User: The target is a four helix bundle protein from Verrucomicrobiota, possibly just one domain of it, and the binder is a 93-residue minibinder.

Target: METFEKLEVWREGKELAVEIYRSFRGCRDFSFRDQIQRAAVSVPANIAEGLERNSPAECKQFMSFAKGSAGEVRAFLLIAEEVQLLDKDQAQRLREQAIRVSKRLYRFILSLEARFHLKRGGCRTPFPPST

Starting design: EETVVEEEEIDPEEAKDILGNPSEISEKFGGDIIKERYYDDEDGNLVFEITLRNRDNPDQIVILRFIFVEPDDDDDDDDDDSSAIKMEVVVKQ

Predicted complex (target, then binder):
Amino acid sequence: METFEKLEVWREGKELAVEIYRSFRGCRDFSFRDQIQRAAVSVPANIAEGLERNSPAECKQFMSFAKGSAGEVRAFLLIAEEVQLLDKDQAQRLREQAIRVSKRLYRFILSLEARFHLKRGGCRTPFPPST
Amino acid sequence: EETVVEEEEIDPEEAKDILGNPSEISEKFGGDIIKERYYDDEDGNLVFEITLRNRDNPDQIVILRFIFVEPDDDDDDDDDDSSAIKMEVVVKQ
């Protein structure tokens, strides 16, 4: 039986969330901190939920949510660096973590798309002609 | 005793063709799917694995592994859209 805890995509997503919490523990901009921490926790949470689904289509949906949350974290880190809520080196390291998570999510989504070739909303597969 | 009988590099569209409909996999390989799983190999690549039991010889197990290889050059990600998927066919008796 496969559990999400054993997969690198979840482990790296969880580590990103932990590092975001650690990095913002002393942050006095409480609104910003709450937003980035929520986005960061959503990454591993959505991965775990997707992996608990039996349907590849549902799993893909949650992996896509996780990838979106990783993208939010990246955007927040760019802002945090520019307004000096984090130093440059720390913001860069965290952004690199988020990018790695995004790349693993992309590969996972690719594997799910390979298991079915459907547009959203049904079993419909238009085969494009070669042109 | 596992024996890798075939290794092939495929692109994502070929992987979709092979993996597409589960009933198509059963017909193409002459067996019933008895297990599907994800794991990471020792290099950190995502693997999707399908285990089939041969209908005509139930002692024969075929394992299809789809290995989603991560690029080695991670610091400067050029747009390498030619993502490599390694497919392995393994026979087990």
């Amino acid at each position: 039986m496969e559990t999400f805890e054993k997969l690198e995509v979840w482990r790296e997503g969880k580590e990103l969330a932990v590092e975001i919490y650690r990095s913002f523990r002393g942050c006095r901009d409480f609104s910003f901190r709450d937003q980035i921490q929520r986005a960061a926790v959503s990454v591993p949470a959505n991965i775990a939920e997707g992996l608990e689904r039996n349907s590849p289509a549902e799993c893909k949906q949650f992996m896509s949510f996780a990838k979106g949350s990783a993208g939010e974290v990246r955007a927040f880190l760019l802002i945090a660096e520019e307004v000096q809520l984090l130093d440059k080196d720390q913001a860069q390291r965290l952004r690199e973590q988020a990018i790695r998570v995004s790349k693993r999510l992309y590969r996972f989504i690719l594997s799910l798309e390979a298991r079915f070739h459907l547009k959203r909303g049904g079993c419909r597969t238009p085969f494009p002609p070669s042109t | 005793e596992e024996t890798v009988v075939e290794e092939e590099e495929i692109d994502p569209e070929e992987a979709k063709d092979i993996l597409g409909n589960p009933s198509e996999i059963s017909e193409k390989f002459g067996g019933d799917i008895i297990k599907e799983r994800y794991y990471d190999d020792e290099d950190g690549n995502l693997v999707f694995e399908i285990t089939l039991r041969n209908r005509d010889n139930p002692d024969q197990i075929v394992i299809l592994r789809f290995i989603f290889v991560e690029p080695d050059d991670d610091d400067d990600d050029d747009d390498d859209d030619s993502s490599a998927i390694k497919m392995e066919v393994v026979v087990k008796q």

How does the design sit?

Model: Every structure and effect here comes from comparing predicted complexes, not from measurement. The binder lays its strands against a target helix: Y38, L46 and F68 cover target F108, L110, S111 and L112, and the binder's first helix rests near A114. Binder E36 and E70 form salt bridges with target R115 and R104.

User: Changes are always in the binder, and the partners I name are the target's. What about Y38I+F48V? Strand residue Y38 touches L7, F108 and L112 and hydrogen-bonds to S111 and E2; F48 lies against R115.

Model: This is expected to reduce affinity greatly. The variant cannot be placed reliably on the target. Two shorter side chains probably leave the sheet's contact face underfilled.

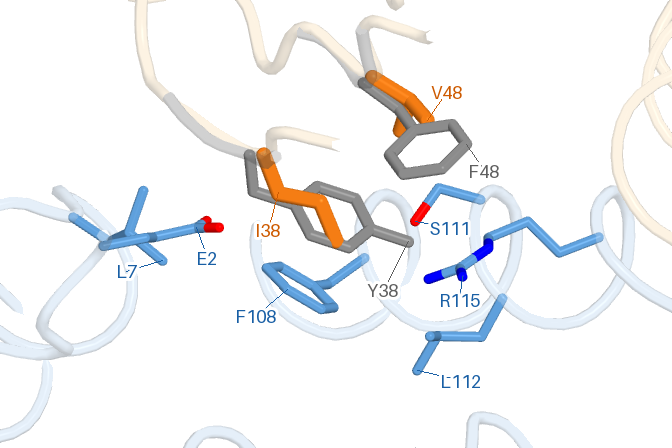
Y38I+F48V near target F108, S111 and R115, with old side chains gray, new ones orange and target residues blue. Dashes in these pictures mark polar contacts in a single prediction; the discussion ignores those that don't recur across predictions.

User: And D79V+D81A? Neither loop aspartate has a lasting partner.

Model: These are expected to help, and the variant becomes the incumbent. The binder shifts: V79 nestles among target R74, I99, S102 and K103, A81 grazes Y106, and binder D80 gains a salt bridge to K67. Valine plausibly anchors the loop by burying nonpolar surface, though neither change is tested alone.

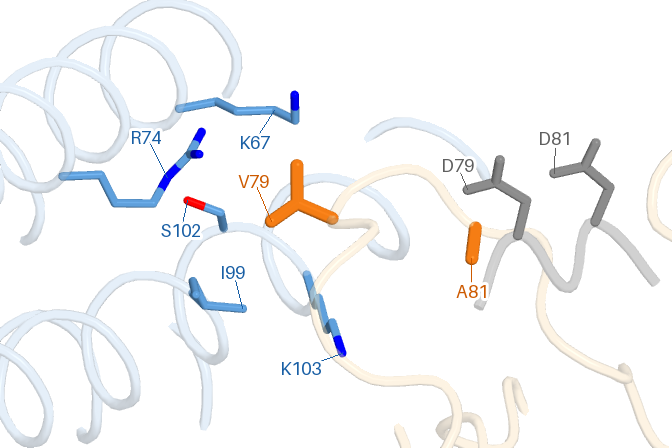
D79V+D81A with target K67, R74, I99, S102 and K103.

User: Y38F+D78M? Y38 contacts F108 and hydrogen-bonds to S111, while loop residue D78 brushes K103.

Model: The pair is expected to hurt. F38 still meets target F108, S111 and L112, but has no hydroxyl for the hydrogen bond. That is the likelier cause, as M78 remains peripheral.

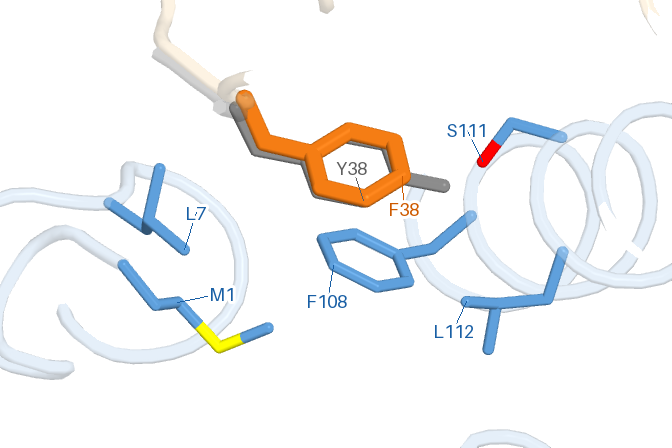
Y38F beside target F108, S111 and L112.

User: P22D+V69L? P22, in the second helix, skims R115; V69, in a loop, has no regular partner.

Model: Together they are expected to enhance affinity, giving a new incumbent. D22 forms a salt bridge with target R115, L69 grazes R107, and binder K16 and L19 gain backbone hydrogen bonds to H117. A second acid at that arginine may explain the gain.

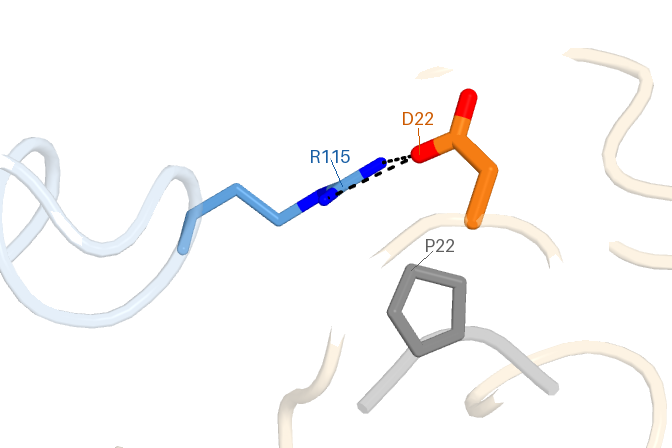
P22D beside target R115.

User: G20Q+P71Y? These loop residues lightly touch R115 and H117, and R107, respectively.

Model: Predicted affinity hardly moves, so the incumbent stays. Q20 makes a backbone hydrogen bond to target H117, while Y71 finds no stable partner. Neither larger side chain seems to add much.

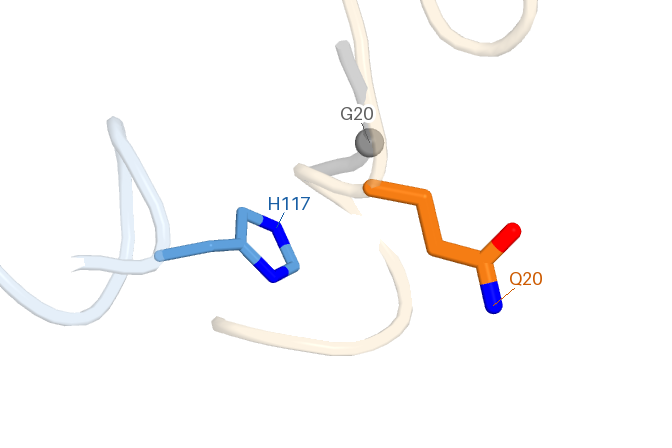
G20Q beside target H117.

User: D40L+E70F? Strand residue D40 hydrogen-bonds to the E8 backbone and pairs with R104. Loop residue E70 pairs with R104 and R107.

Model: This is expected to hurt badly, and no dependable binding position emerges. Both acids facing target R104 vanish at once, which could matter, but their shares cannot be separated here.

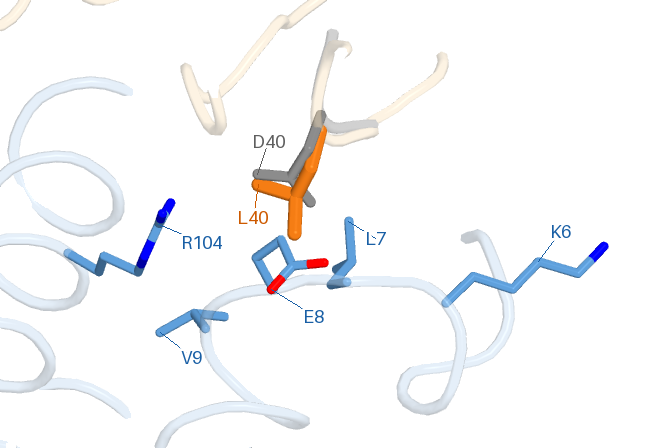
D40L near target E8 and R104.

User: D76A+D80G, in the long loop? D76 makes a backbone hydrogen bond to K103. D80 pairs with K67 and contacts Y106.

Model: They are expected to reduce affinity. G80 keeps a backbone hydrogen bond to target Y106 but loses the salt bridge, and A76 only skims I99 and K103. Binder V79 also leaves I99, suggesting a looser loop.

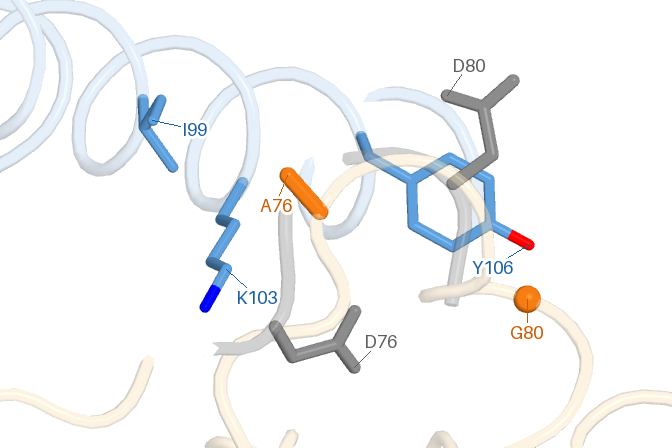
D76A+D80G with target I99, K103 and Y106.

User: Y38P+S82R? Y38 spans M1, L7, F108, S111 and L112; loop residue S82 brushes Y106.

Model: These are expected to reduce affinity sharply. P38 retains only target L7 and F108, and proline generally disrupts strands. R82 lands near target R120, so repulsion may add to the cost.

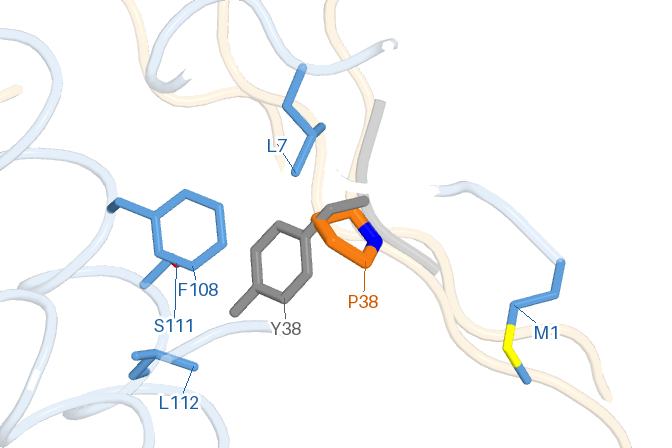
Y38P with target L7, F108, S111 and L112.

User: Y39F+G44S, both in strands? Y39 grazes L7, and the G44 backbone hydrogen-bonds to R104.

Model: Affinity is expected to stay much the same, leaving the incumbent in place. Both contacts survive, probably because neither depends on the atoms changed.

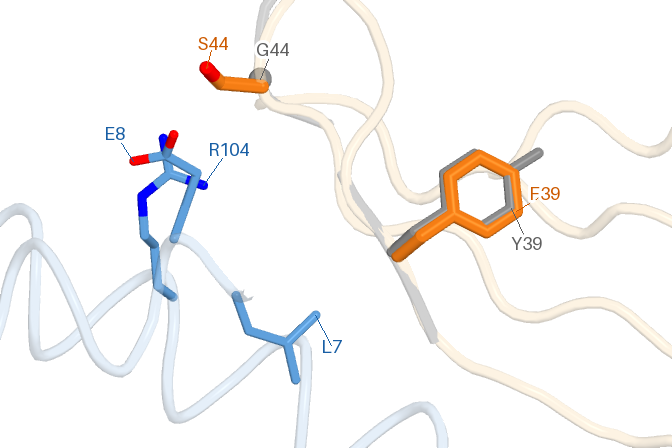
Y39F+G44S near target L7, E8 and R104.

User: F48W+S82E? F48 rests on R115, and S82 is at the edge of Y106.

Model: This is expected neither to help nor to hurt, and is not kept. W48 hydrogen-bonds to target S111 and reaches L112, R115 and F116, while E82 pairs with R120. Binder K16 and L19 lose their bonds to H117, possibly offsetting those additions.

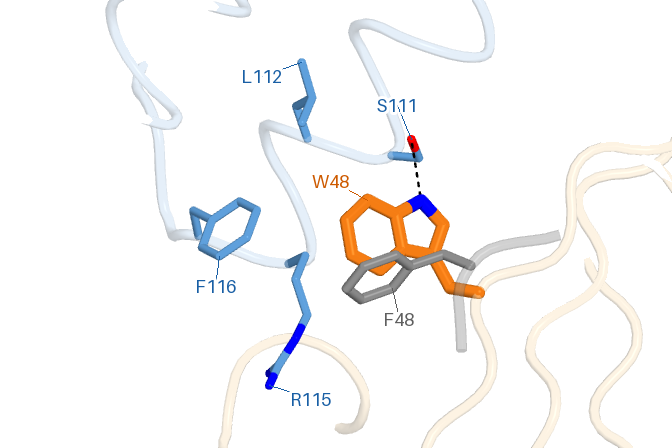
F48W with target S111, L112, R115 and F116.

User: I25V+A81Y? I25, in the second helix, leans on R115; A81 just reaches Y106.

Model: The combination is expected to hurt. V25 lets go of target R115, while Y81 lies against K103 and Y106. The lost packing could be responsible, or the ring may strain the loop.

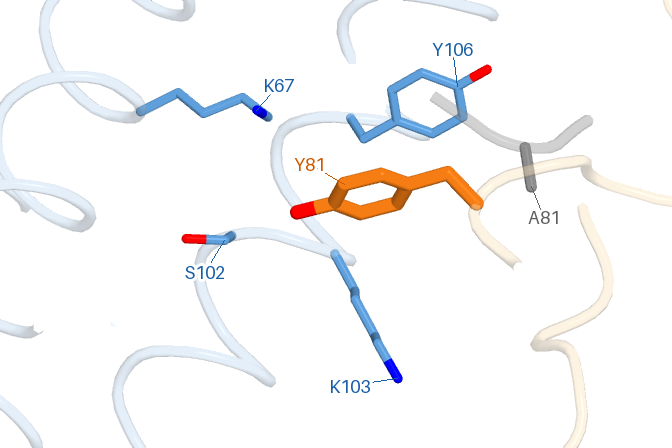
A81Y near target K103 and Y106.

User: D40S+D80Q? D40 engages the E8 backbone and R104; D80 engages K67 and Y106.

Model: They are expected to reduce affinity greatly. S40 still hydrogen-bonds to target E8 and adds a backbone bond to K6, and Q80 stays on Y106. Both salt bridges disappear, however, so neutral polar groups seem poor substitutes for at least one of these charges.

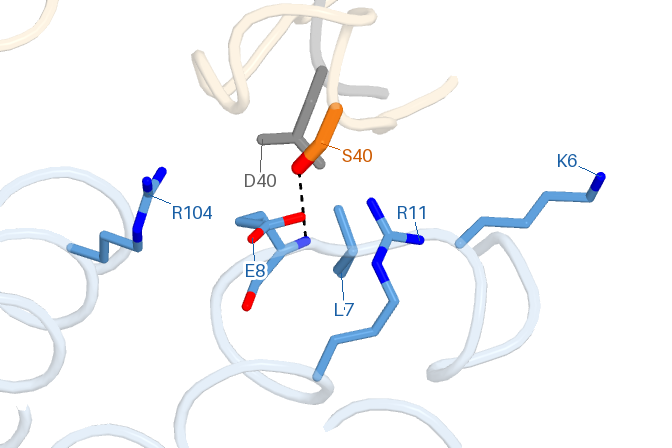
D40S with target K6, L7, E8 and R104.

User: K16V+A81F? K16, in the first helix, contacts A114 and H117, and A81 has its light touch on Y106.

Model: These are expected to hurt considerably. V16 keeps only target A114, while F81 meets K103 and Y106. A ring at binder position 81 again accompanies a loss, though valine's poor fit to helices could also contribute.

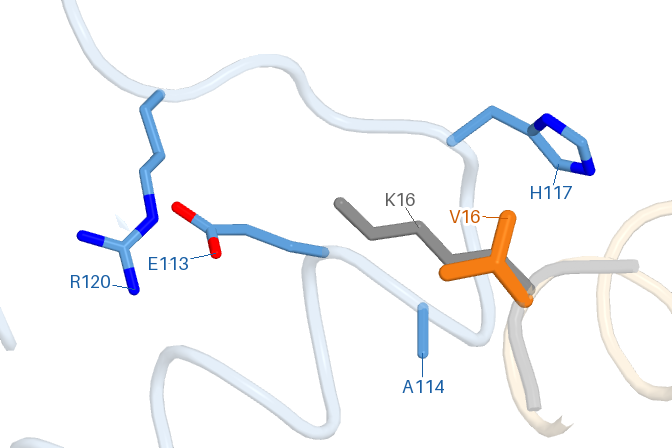
K16V near target A114 and H117.

User: E70Y+A81S? E70 has salt bridges to R104 and R107, and A81 still grazes Y106.

Model: Little difference in affinity is expected, and the incumbent holds. Y70 lies against target K103 and R104, S81 skims Y106 and R107, and binder F68, L69 and P71 engage R107. E70's charge looks dispensable, which points toward D40L in the earlier D40L+E70F loss.

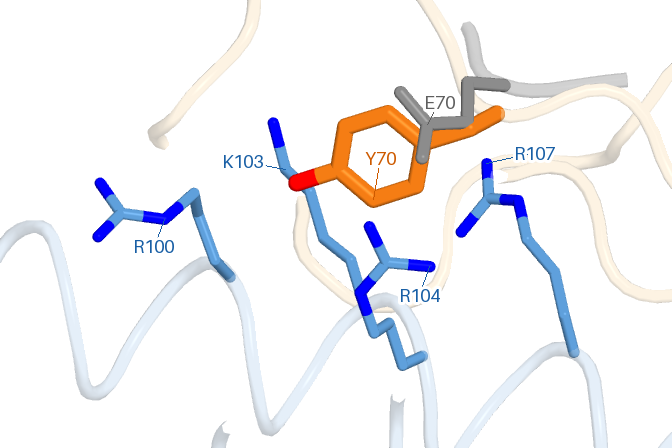
E70Y with target K103, R104 and R107.

User: L19W+F68S? Helix residue L19 touches A114, R115 and H117; strand residue F68 covers S111.

Model: This is expected to reduce affinity severely. W19 has no lasting contact, S68 scarcely reaches the target, and binder Y38 loses S111. Too much bulk at one site and too little at the other may unseat the sheet.

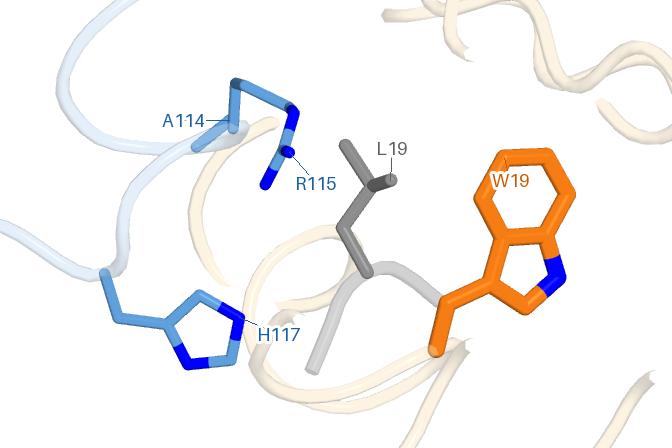
L19W near target A114, R115 and H117.

User: E70A+S83P? E70 pairs with R104 and R107, and loop residue S83 brushes R107.

Model: The pair is expected to enhance affinity and becomes the incumbent. A70 makes only glancing contact, but P83 settles on target R107 and L110, and binder L46, F68 and L69 close around R107. Packing along the arginine's long side chain seems to outweigh the lost salt bridges.

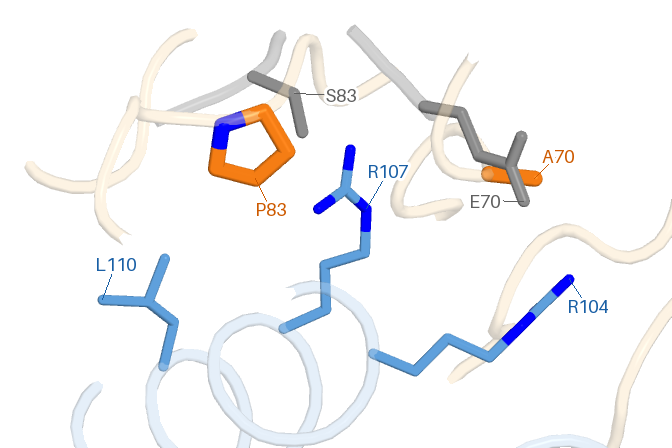
E70A+S83P with target R104, R107 and L110.

User: Y38I+D76A? Y38 touches F108 and L112 and hydrogen-bonds to S111; D76 has its backbone bond to K103.

Model: They are expected to hurt greatly. I38 reaches only target F108, and A76 just grazes I99 and K103. Every round replacing Y38 fares worse, suggesting that its ring and hydroxyl both matter, although another change always accompanies it.

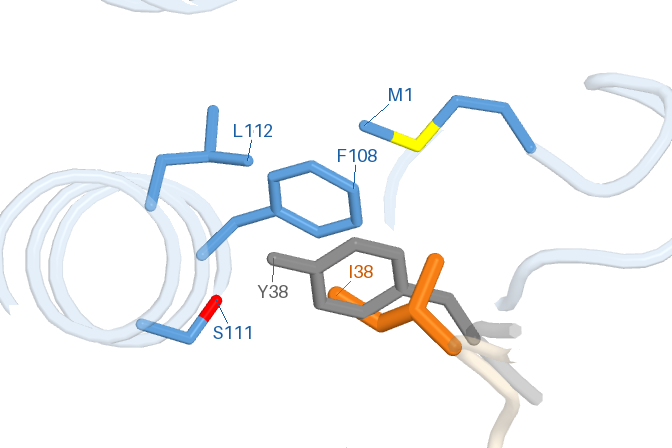
Y38I with target F108, S111 and L112.

User: E36T+L46A, both in strands? E36 pairs with R115, and L46 rests on R107 and F108.

Model: These are expected to reduce affinity. T36 forfeits the salt bridge, A46 no longer reaches target F108, and binder Y38 loses S111. Either change could be loosening the sheet's grip.

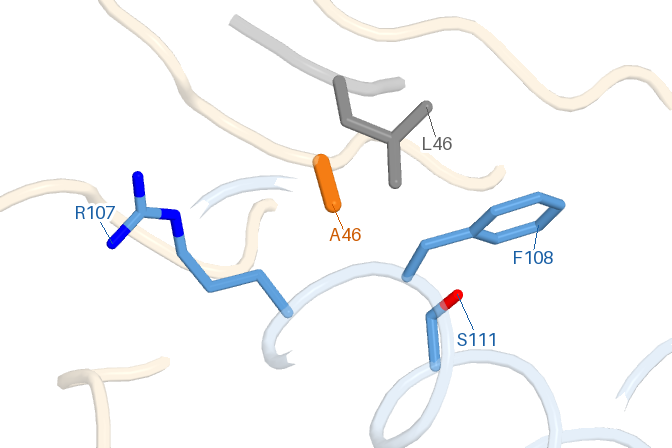
L46A with target R107, F108 and S111.

User: Which design comes out best, and what does this target want?

Model: The best carries P22D+V69L+E70A+D79V+D81A+S83P. It has a confidently modelled interface and is expected to enhance affinity greatly over the start.

Final design: EETVVEEEEIDPEEAKDILGNDSEISEKFGGDIIKERYYDDEDGNLVFEITLRNRDNPDQIVILRFIFLAPDDDDDDDVDASPAIKMEVVVKQ

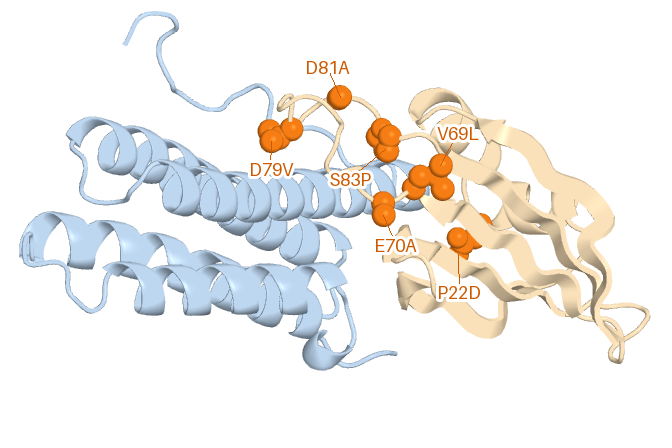
The final complex, with the target pale blue, the binder pale orange and changed side chains as orange spheres.

The predictions favor a nonpolar sheet face over target R107, F108, S111 and L112: tyrosine at binder position 38, supported by L46, F68 and an aromatic at 48. Around it they favor acids, with binder D22 and E36 at target R115, D40 at the E8 backbone and D80 at K67. In the long loop they favor compact nonpolar residues, V79 against target I99 and P83 against R107 and L110, with a small residue at 81.

They disfavor replacing Y38, shrinking the sheet's nonpolar side chains, stripping those acids, putting large rings at binder positions 19 or 81, and placing positive charge near target R120. Because all changes come in pairs, these single-position preferences remain inferences.